Mutating a nanobody against a Shewanella baltica protein

The target was a glycoside hydrolase family 97 C-terminal domain-containing protein from Shewanella baltica.

Target sequence: MKTVPTFVKSVMQQLPTHWDESRFIAGYPGKLAVFARRAGDTWFVTGINGEAEAKTITLDLSFLQTMGGNIEMIVSDGERGFQTHKVVLSAKTEIKLQGNDGFIIRITPKS

Starting nanobody, numbered sequentially rather than by an antibody scheme: QVQLQESGGGLVQPGGSLRLSCAASGTGASLDSMGWYRQAPGKERELVASIFRDIRISYAESVEGRFTISRDNVKNTLYLQMNSLKPEDTAMYYCRDEDTESWGQGTQVTVSS

Modelled complex:
């Protein structure tokens, strides 16, 4: 059964097809899920809210802060494409996730 | 170029409140990814709070529960609501557009008994 909004599926197609590590961060199966996954030196934190009601969640991302690097939010630019935005994370991150919506955070090492 | 102008600083007694504003202008001023930073005398500039659109992303531990970052899309303005102010909150406060890495000029907050 398809439960993910179309734009989230589009953004997920930009992700690696293979993961070296996967970690469950937060959520309830079938309702809300946040995962952190690594491919090579790049981490992706993805979250999906499959419910209609917006949720505010607090995530412990402390394991990622010691890596340093470039942190980007990847969002759909409507149905035309994607854009990335630089963001700053702390160990404790609060995210308000709209109903039937998602987010992708990409963390890459600084060169 | 994005131009940022902070306002709302001033002198306040401990326990008081202030609301800082950061007005954004210029081509491409979207306020999608923004932060408030502060620098006290003799200290390095530190992140206070960050936001991506309507998502509150982080707060410094020292201000958690007392400060709230927000934005007004209509006014194209970023805010920092500061409650329960302490003398150690005394600093120059700067807003920053994280995408363009542009800084405002800063607004002074002084908490003095």
């Amino acid at each position: 059964m398809k439960t993910v909004p179309t734009f989230v599926k589009s953004v997920m197609q930009q992700l690696p097809t293979h993961w070296d590590e996967s970690r469950f961060i937060a959520g309830y199966p079938g309702k809300l899920a946040v995962f952190a996954r690594r491919a090579g030196d790049t981490w992706f934190v993805t979250g999906i809210n499959g419910e209609a009601e917006a949720k505010t969640i607090t995530l412990d991302l402390s394991f990622l802060q010691t890596m340093g690097g470039n942190i980007e939010m990847i969002v759909s630019d409507g149905e035309r494409g994607f854009q990335t935005h630089k963001v700053v994370l702390s160990a404790k991150t609060e995210i308000k996730l709209q109903g039937n919506d998602g987010f992708i955070i990409r963390i890459t090492p600084k060169s | 170029q994005v131009q940022l102008q902070e306002s709302g600083g001033g002198l306040v007694q401990p326990g008081g409140s202030l609301r800082l504003s950061c007005a954004a202008s210029g081509t491409g001023a979207s306020l999608d990814s923004m932060g408030w930073y502060r620098q006290a005398p003799g200290k390095e500039r530190e992140l206070v709070a960050s936001i991506f659109r309507d998502i509150r992303i982080s707060y410094a531990e020292s201000v958690e529960g007392r400060f709230t970052i927000s934005r007004d899309n209509v006014k194209n303005t970023l805010y920092l609501q500061m409650n329960s102010l302490k003398p150690e909150d005394t600093a120059m406060y700067y807003c920053r557009d994280e995408d363009t890495e542009s800084w405002g000029q800063g607004t002074q907050v002084t908490v003095s008994s």

All structures here were computed, and every effect on binding is a prediction that no experiment has tested.

1. The first mutant carried Ile57→Thr in the nanobody's CDR2, where the isoleucine made a backbone-to-backbone hydrogen bond with target Glu94. The mutation made for a far worse predicted binder than the starting design, which remained the current lead. No reliable binding arrangement emerged. Threonine can make the same backbone bond, so that contact alone did not explain the loss.

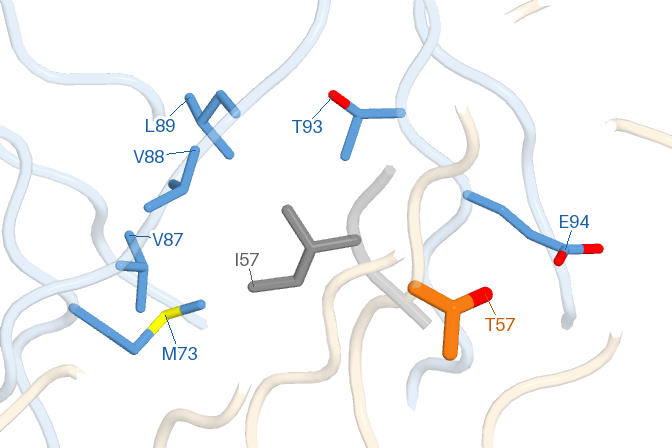
Ile57→Thr overlaid on the earlier pose, with the old side chain gray, the new one orange and target residues, including Leu89, Thr93 and Glu94, blue. Here and below, any dashes link polar atoms that lie close in one sampled model; the text goes by what most predictions agree on, which may be fewer bonds.

2. This mutant combined Phe52→Tyr and Ile57→Thr in CDR2 with Glu98→Asn in CDR3. Phe52 lay against target Met73, Val75, His85 and Val87, Ile57 bonded to target Glu94, and Glu98 rested on target Val88. The complex was predicted to bind far less tightly than with the current lead. Its geometry was uncertain, and since Thr57 alone had already caused a large drop, the other mutations could not be judged.

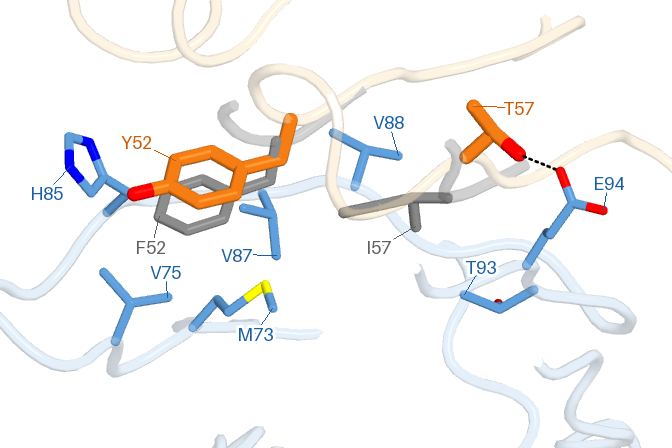
Phe52→Tyr and Ile57→Thr, with target Met73, Val75, His85, Val87 and Glu94.

3. Ser33→Trp in CDR1 came with Phe52→Ile and Arg56→Lys in CDR2. Ser33 hydrogen-bonded to the backbone of target Lys86, Phe52 covered the target's Met73 patch, and Arg56 grazed target Glu94 and Ile95. Computationally, this mutant bound much less favorably than the current lead and could not be placed with confidence. Tryptophan may have been too bulky so near the target backbone, though it was not tested alone.

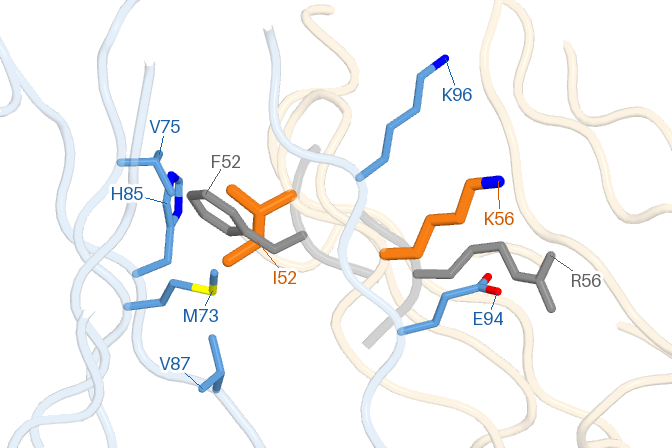
Arg56→Lys and Phe52→Ile, with target Met73, Val75, His85 and Glu94.

4. Asp54→Tyr replaced a CDR2 residue that only brushed target Lys96. The predicted verdict was strongly destabilizing for binding, relative to the current lead. No dependable complex was found, and the faint original contact offered little explanation. Perhaps the loop needed the shape that a small, turn-friendly aspartate allowed.

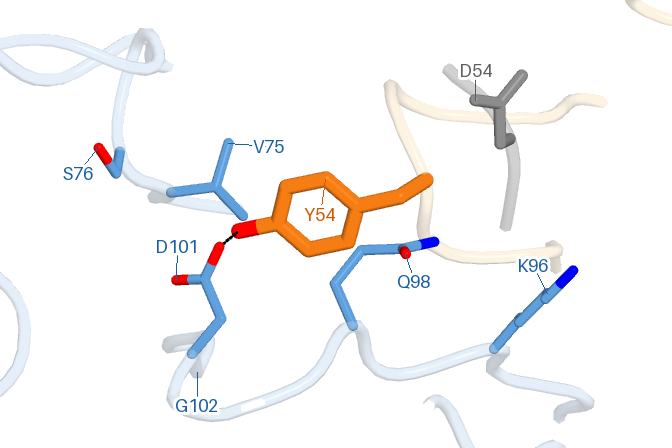
Asp54→Tyr, with target Val75, Ser76, Lys96 and Gln98.

5. Ser58→Arg changed a CDR2 serine in light contact with target Val88, Leu89, Ser90 and Lys92. Per the model, binding moved sharply downward from the current lead. The new contacts could not be trusted, but a long, charged side chain may have been hard to fit beside this target loop.

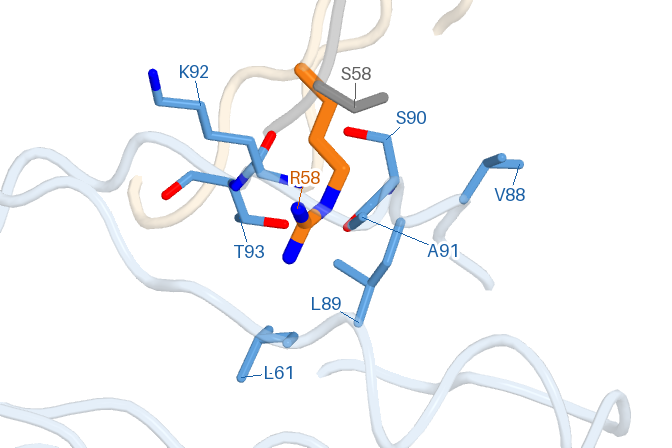
Ser58→Arg overlaid on the earlier pose, with target Val88, Leu89, Ser90 and Lys92.

6. Tyr59→Lys changed the next CDR2 residue, which skimmed target Ser90. The model suggested that this enhanced recognition of the target, and the mutant became the current lead. Lys59 lightly touched target Ser90 and Glu94, while nanobody Ser58 now hydrogen-bonded to the backbone of target Val88. A small local adjustment or attraction to the glutamate may have helped in this background, but such weak contacts left the reason open.

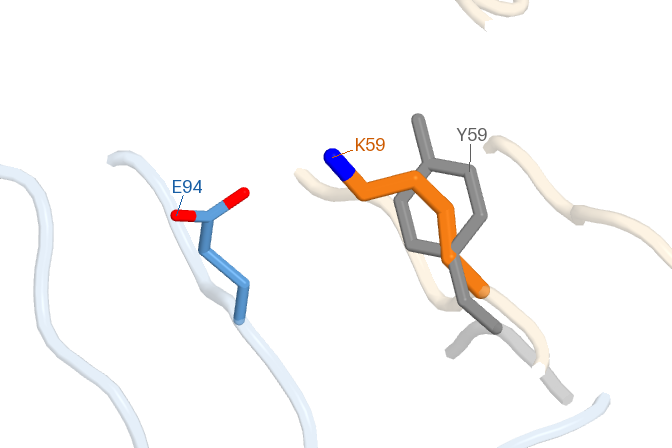
Tyr59→Lys, with target Glu94.

7. Phe52→Leu was paired with the reversion Lys59→Tyr. The phenylalanine covered the target's Met73 patch, and the lysine lay near target Ser90 and Glu94. Together they made for a far worse predicted binder than the current lead, with no convincing placement. The reversion undid the previous gain, and leucine may have covered too little of the patch in what was otherwise the starting sequence.

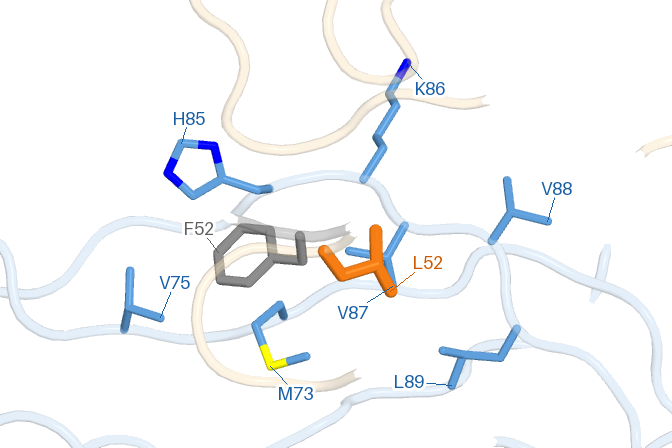
Phe52→Leu overlaid on the earlier pose, with target Met73, Val75, His85 and Val87.

8. Asp32→Asn and Ser33→Ile altered CDR1, where Asp32 leaned on target His85 and Ser33 bonded to the backbone of target Lys86. The complex was expected to hold far less tightly than the current lead's, and its structure was unresolved. Isoleucine has no hydroxyl to replace serine's, a plausible cause, although removing the aspartate's charge could also have mattered.

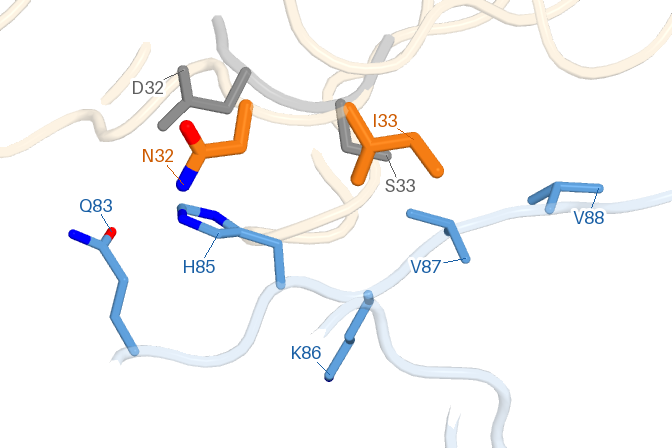
Asp32→Asn and Ser33→Ile overlaid on the earlier pose, with target Gln83, His85 and Lys86.

9. Ser58→Ile in CDR2 was combined with Asp99→Ser in CDR3. Ser58 bonded to the backbone of target Val88, while Asp99 sat against target His85 and hydrogen-bonded to both it and the Lys86 backbone. Computationally, the mutant bound very unfavorably compared with the current lead. Ile58 made a backbone hydrogen bond to target Ser90, but Ser99 had no lasting contact, and the nanobody shifted. Its Asp54 and Ile55 reached target Gln98 and Met73, respectively, while its Asp32, Ser50 and Ile57 lost their contacts. Removing these polar anchors probably let the interface slip.

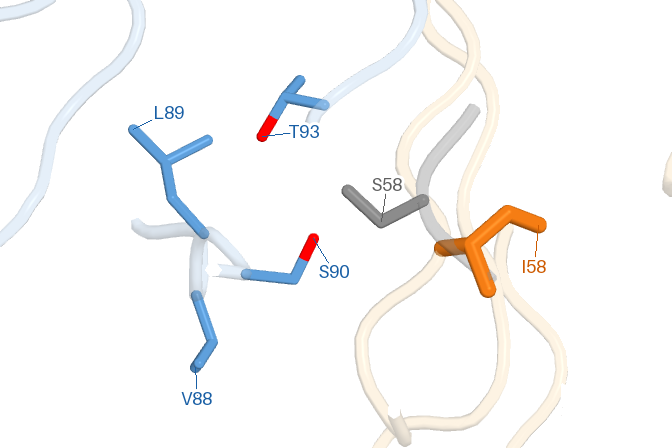
Ser58→Ile, with target Val88, Leu89, Ser90 and Thr93.

10. Ser33→Asp, Phe52→Asn and Glu98→Gln changed all three CDRs, at residues touching the target's Lys86 backbone, Met73 patch and Val88, respectively. Against the current lead, the computed verdict was heavily destabilizing for binding. No trustworthy arrangement appeared. Polar asparagine seemed a poor match for a largely hydrophobic patch, and aspartate could not donate a hydrogen bond as serine could, but neither effect was isolated.

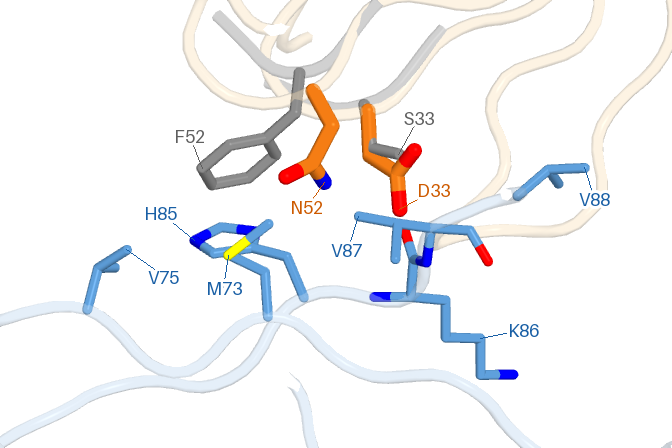
Phe52→Asn and Ser33→Asp overlaid on the earlier pose, with target Met73, Val75, His85 and Lys86.

11. Lys59→His replaced the CDR2 lysine that grazed target Ser90 and Glu94. Modeled binding moved neither clearly up nor down, so the current lead kept its lysine. His59 made a backbone hydrogen bond to target Ser90, and nanobody Arg53, Ile55 and Ser58 gained contacts with target Gln83, Lys96 and Ser90, respectively. Since histidine is mostly neutral, a full positive charge here was apparently dispensable.

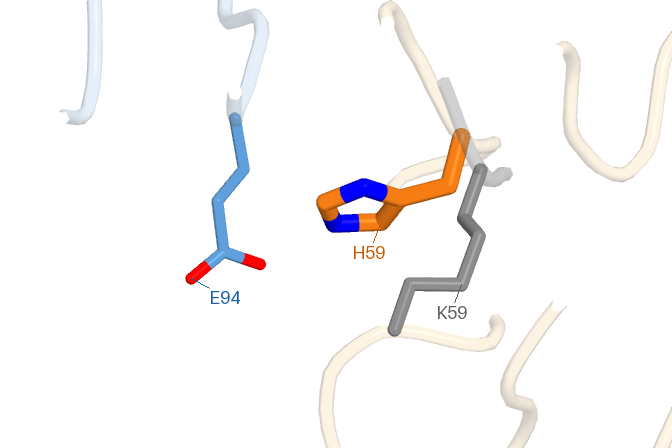
Lys59→His, with target Glu94.

12. Ser30→Asn changed a CDR1 residue with no persistent target contact. The model suggested essentially no effect on recognition, and the current lead stayed. Asn30 likewise found no partner, which probably explained the tolerance. Nanobody Arg53 and Ile55 again reached target Gln83 and Lys96, a reminder that extra contacts need not improve predicted binding.

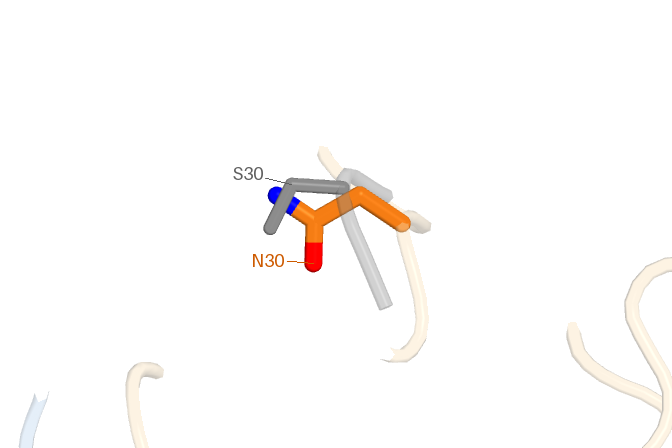
Ser30→Asn, with no target residue close enough to be drawn.

13. Ser33→Gly and Ser58→Arg replaced the serines bonded to the target backbone at Lys86 and Val88. The pair made for a much worse predicted binder than the current lead. Gly33 lost steady contact, while Arg58 lay against target Glu94 and formed a salt bridge with it. Nanobody Ile57 lost its backbone bond to that glutamate, and nanobody Glu98 left target Val88. The new charge pair apparently could not repay these losses.

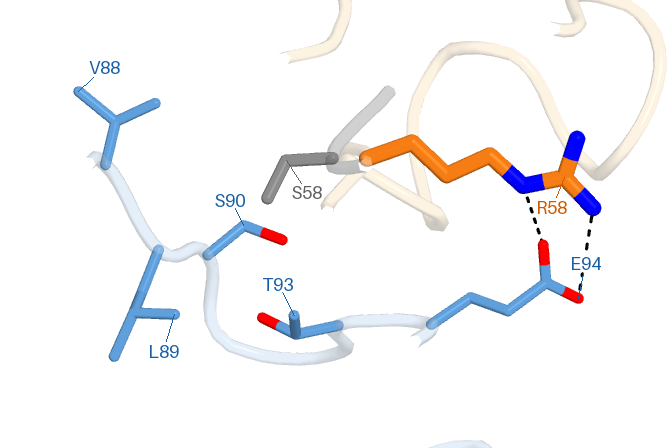
Ser58→Arg, with target Val88, Ser90, Thr93 and Glu94.

14. Asp32→Gly, Ile57→Val and Glu101→Ala came together. Asp32 touched target His85, Ile57 paired with the backbone of target Glu94, and Glu101 in CDR3 formed a salt bridge with target Lys86. The complex was predicted to bind less tightly than the current lead's. Val57 nestled against target Leu89 and Thr93, but Gly32 and Ala101 made no steady contacts. Trimming those side chains likely cost more than the valine supplied.

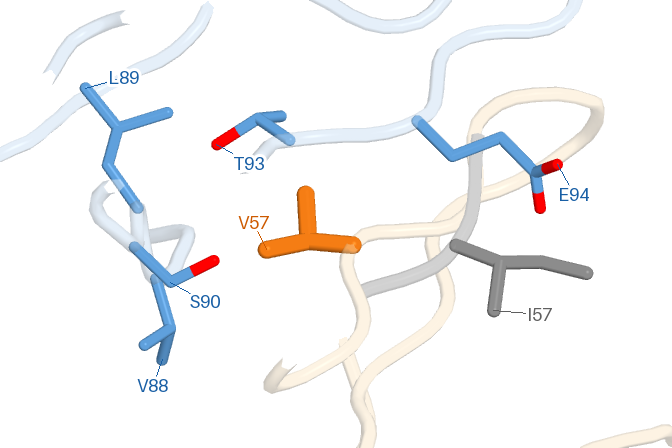
Ile57→Val, with target Leu89, Thr93 and Glu94.

15. Ser50→Gly changed a CDR2 serine that hydrogen-bonded to the backbone of target Val88. Computationally, the mutant bound far less favorably than the current lead, with no well-defined position on the target. As a lone mutation, it pointed directly to Ser50, probably to its hydroxyl, although glycine's flexibility may also have contributed.

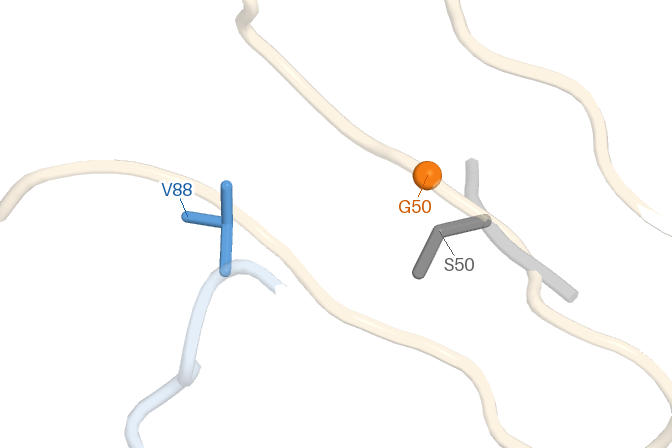
Ser50→Gly, with target Val88.

16. Arg56→Val, Ile57→Thr and Lys59→Tyr rewrote a stretch of CDR2. Arg56 rested on target Met73 and Ile95, Ile57 paired with target Glu94, and Lys59 brushed target Ser90 and Glu94. The predicted verdict was stabilizing for binding, and all three mutations entered the current lead. Val56 and Thr57 kept their predecessors' contacts, and Tyr59 made a backbone hydrogen bond to target Ser90. Nanobody Arg53 bonded to target His85, while nanobody Ser58 touched target Ser90 and bonded to Thr93. Valine suits both extended strands and hydrophobic neighbors, so it may have settled this segment. Thr57 and Tyr59 had each fared worse alongside Arg56, suggesting that their effects depended on context.

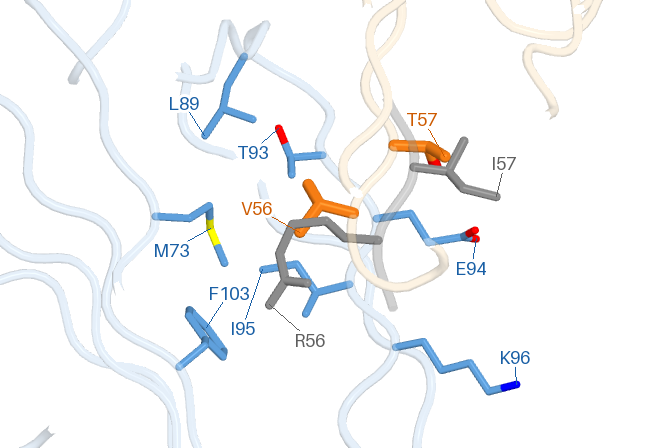
Arg56→Val and Ile57→Thr, with target Met73, Thr93, Glu94 and Ile95.

17. Phe52→Leu was paired with Glu101→Gln. Phe52 covered target Met73, Val75, His85 and Val87, and Glu101 formed the salt bridge to target Lys86. Per the model, binding moved upward, and this mutant became the current lead. Leu52 kept those contacts except Val87, and Gln101 lay against target Lys86. Nanobody Ile55 and Ser58 settled onto target Val75 and Thr93, and Tyr59 paired backbones with target Lys92. Some contacts with target Ser90 disappeared, as did nanobody Arg53's bond to target His85. Leucine had appeared in a much poorer mutant earlier, so the remodeled CDR2 may have accommodated it, but its contribution could not be separated from glutamine's.

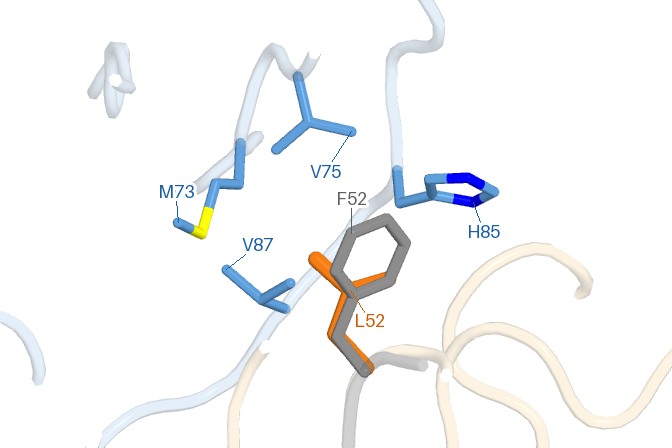
Phe52→Leu, with target Met73, Val75, His85 and Val87.

18. Leu52→Pro and Glu98→Gln replaced the leucine on target Met73, Val75 and His85 and the glutamate now resting on target Lys86. The model suggested that they severely hindered recognition compared with the current lead, and it yielded no credible complex. Proline may have distorted the CDR2 backbone, though a cost from Gln98 could not be excluded.

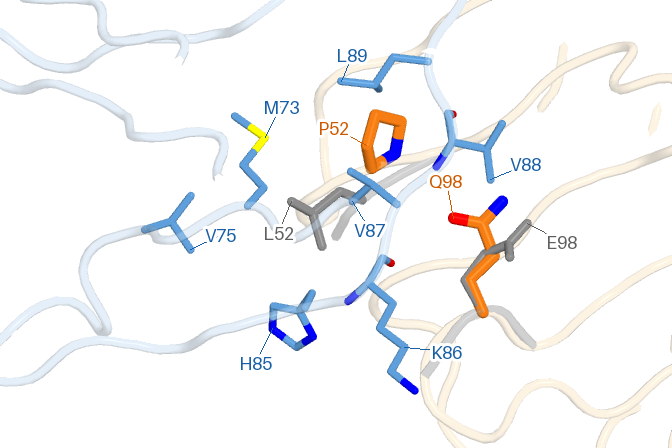
Leu52→Pro and Glu98→Gln overlaid on the earlier pose, with target Met73, Val75, His85 and Lys86.

The best design overall was mutant 17, carrying Phe52→Leu, Arg56→Val, Ile57→Thr and Glu101→Gln, with position 59 back at tyrosine. Its interface was modeled with confidence, and its predicted binding was far better than the starting nanobody's.

Final sequence: QVQLQESGGGLVQPGGSLRLSCAASGTGASLDSMGWYRQAPGKERELVASILRDIVTSYAESVEGRFTISRDNVKNTLYLQMNSLKPEDTAMYYCRDEDTQSWGQGTQVTVSS

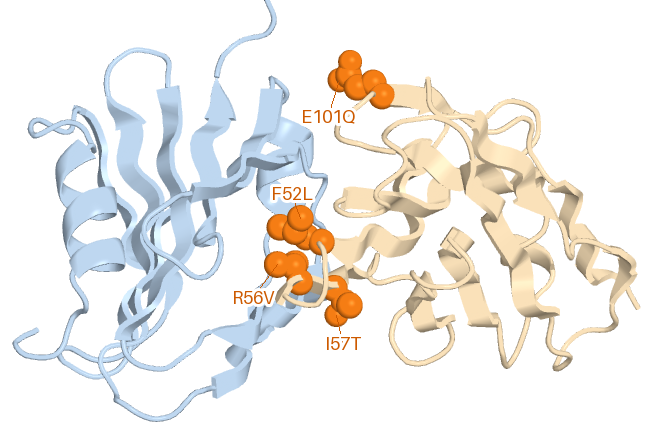
The whole final complex, with the target pale blue, the nanobody pale orange and side chains that differ from the start as orange spheres.

For this target, the predictions favored a binder that engaged exposed backbone. Nanobody Ile55, Thr57 and Tyr59 paired their main chain with the target's between Ala91 and Lys96, while Ser33, Ser50 and Ser58 bonded to the target backbone at Lys86, Val88 and Ser90. Small hydroxyl side chains suited those three serine positions, since every mutant replacing one fared far worse.

The predictions also favored hydrophobic side chains at binder positions 47, 52, 55 and 56, facing target Met73, Val75, Val88, Leu89 and Ile95. Around target His85 and Lys86, they favored keeping binder Asp32, Glu98 and Asp99, with glutamine acceptable at 101, although that evidence came only from combined mutations. The changes to avoid were enlarging or removing the anchoring serines, putting tyrosine at 54 and, less certainly, placing a polar residue or proline at 52. Leu52 and Thr57 were favored only in designs that also carried Val56, so they are best kept with it.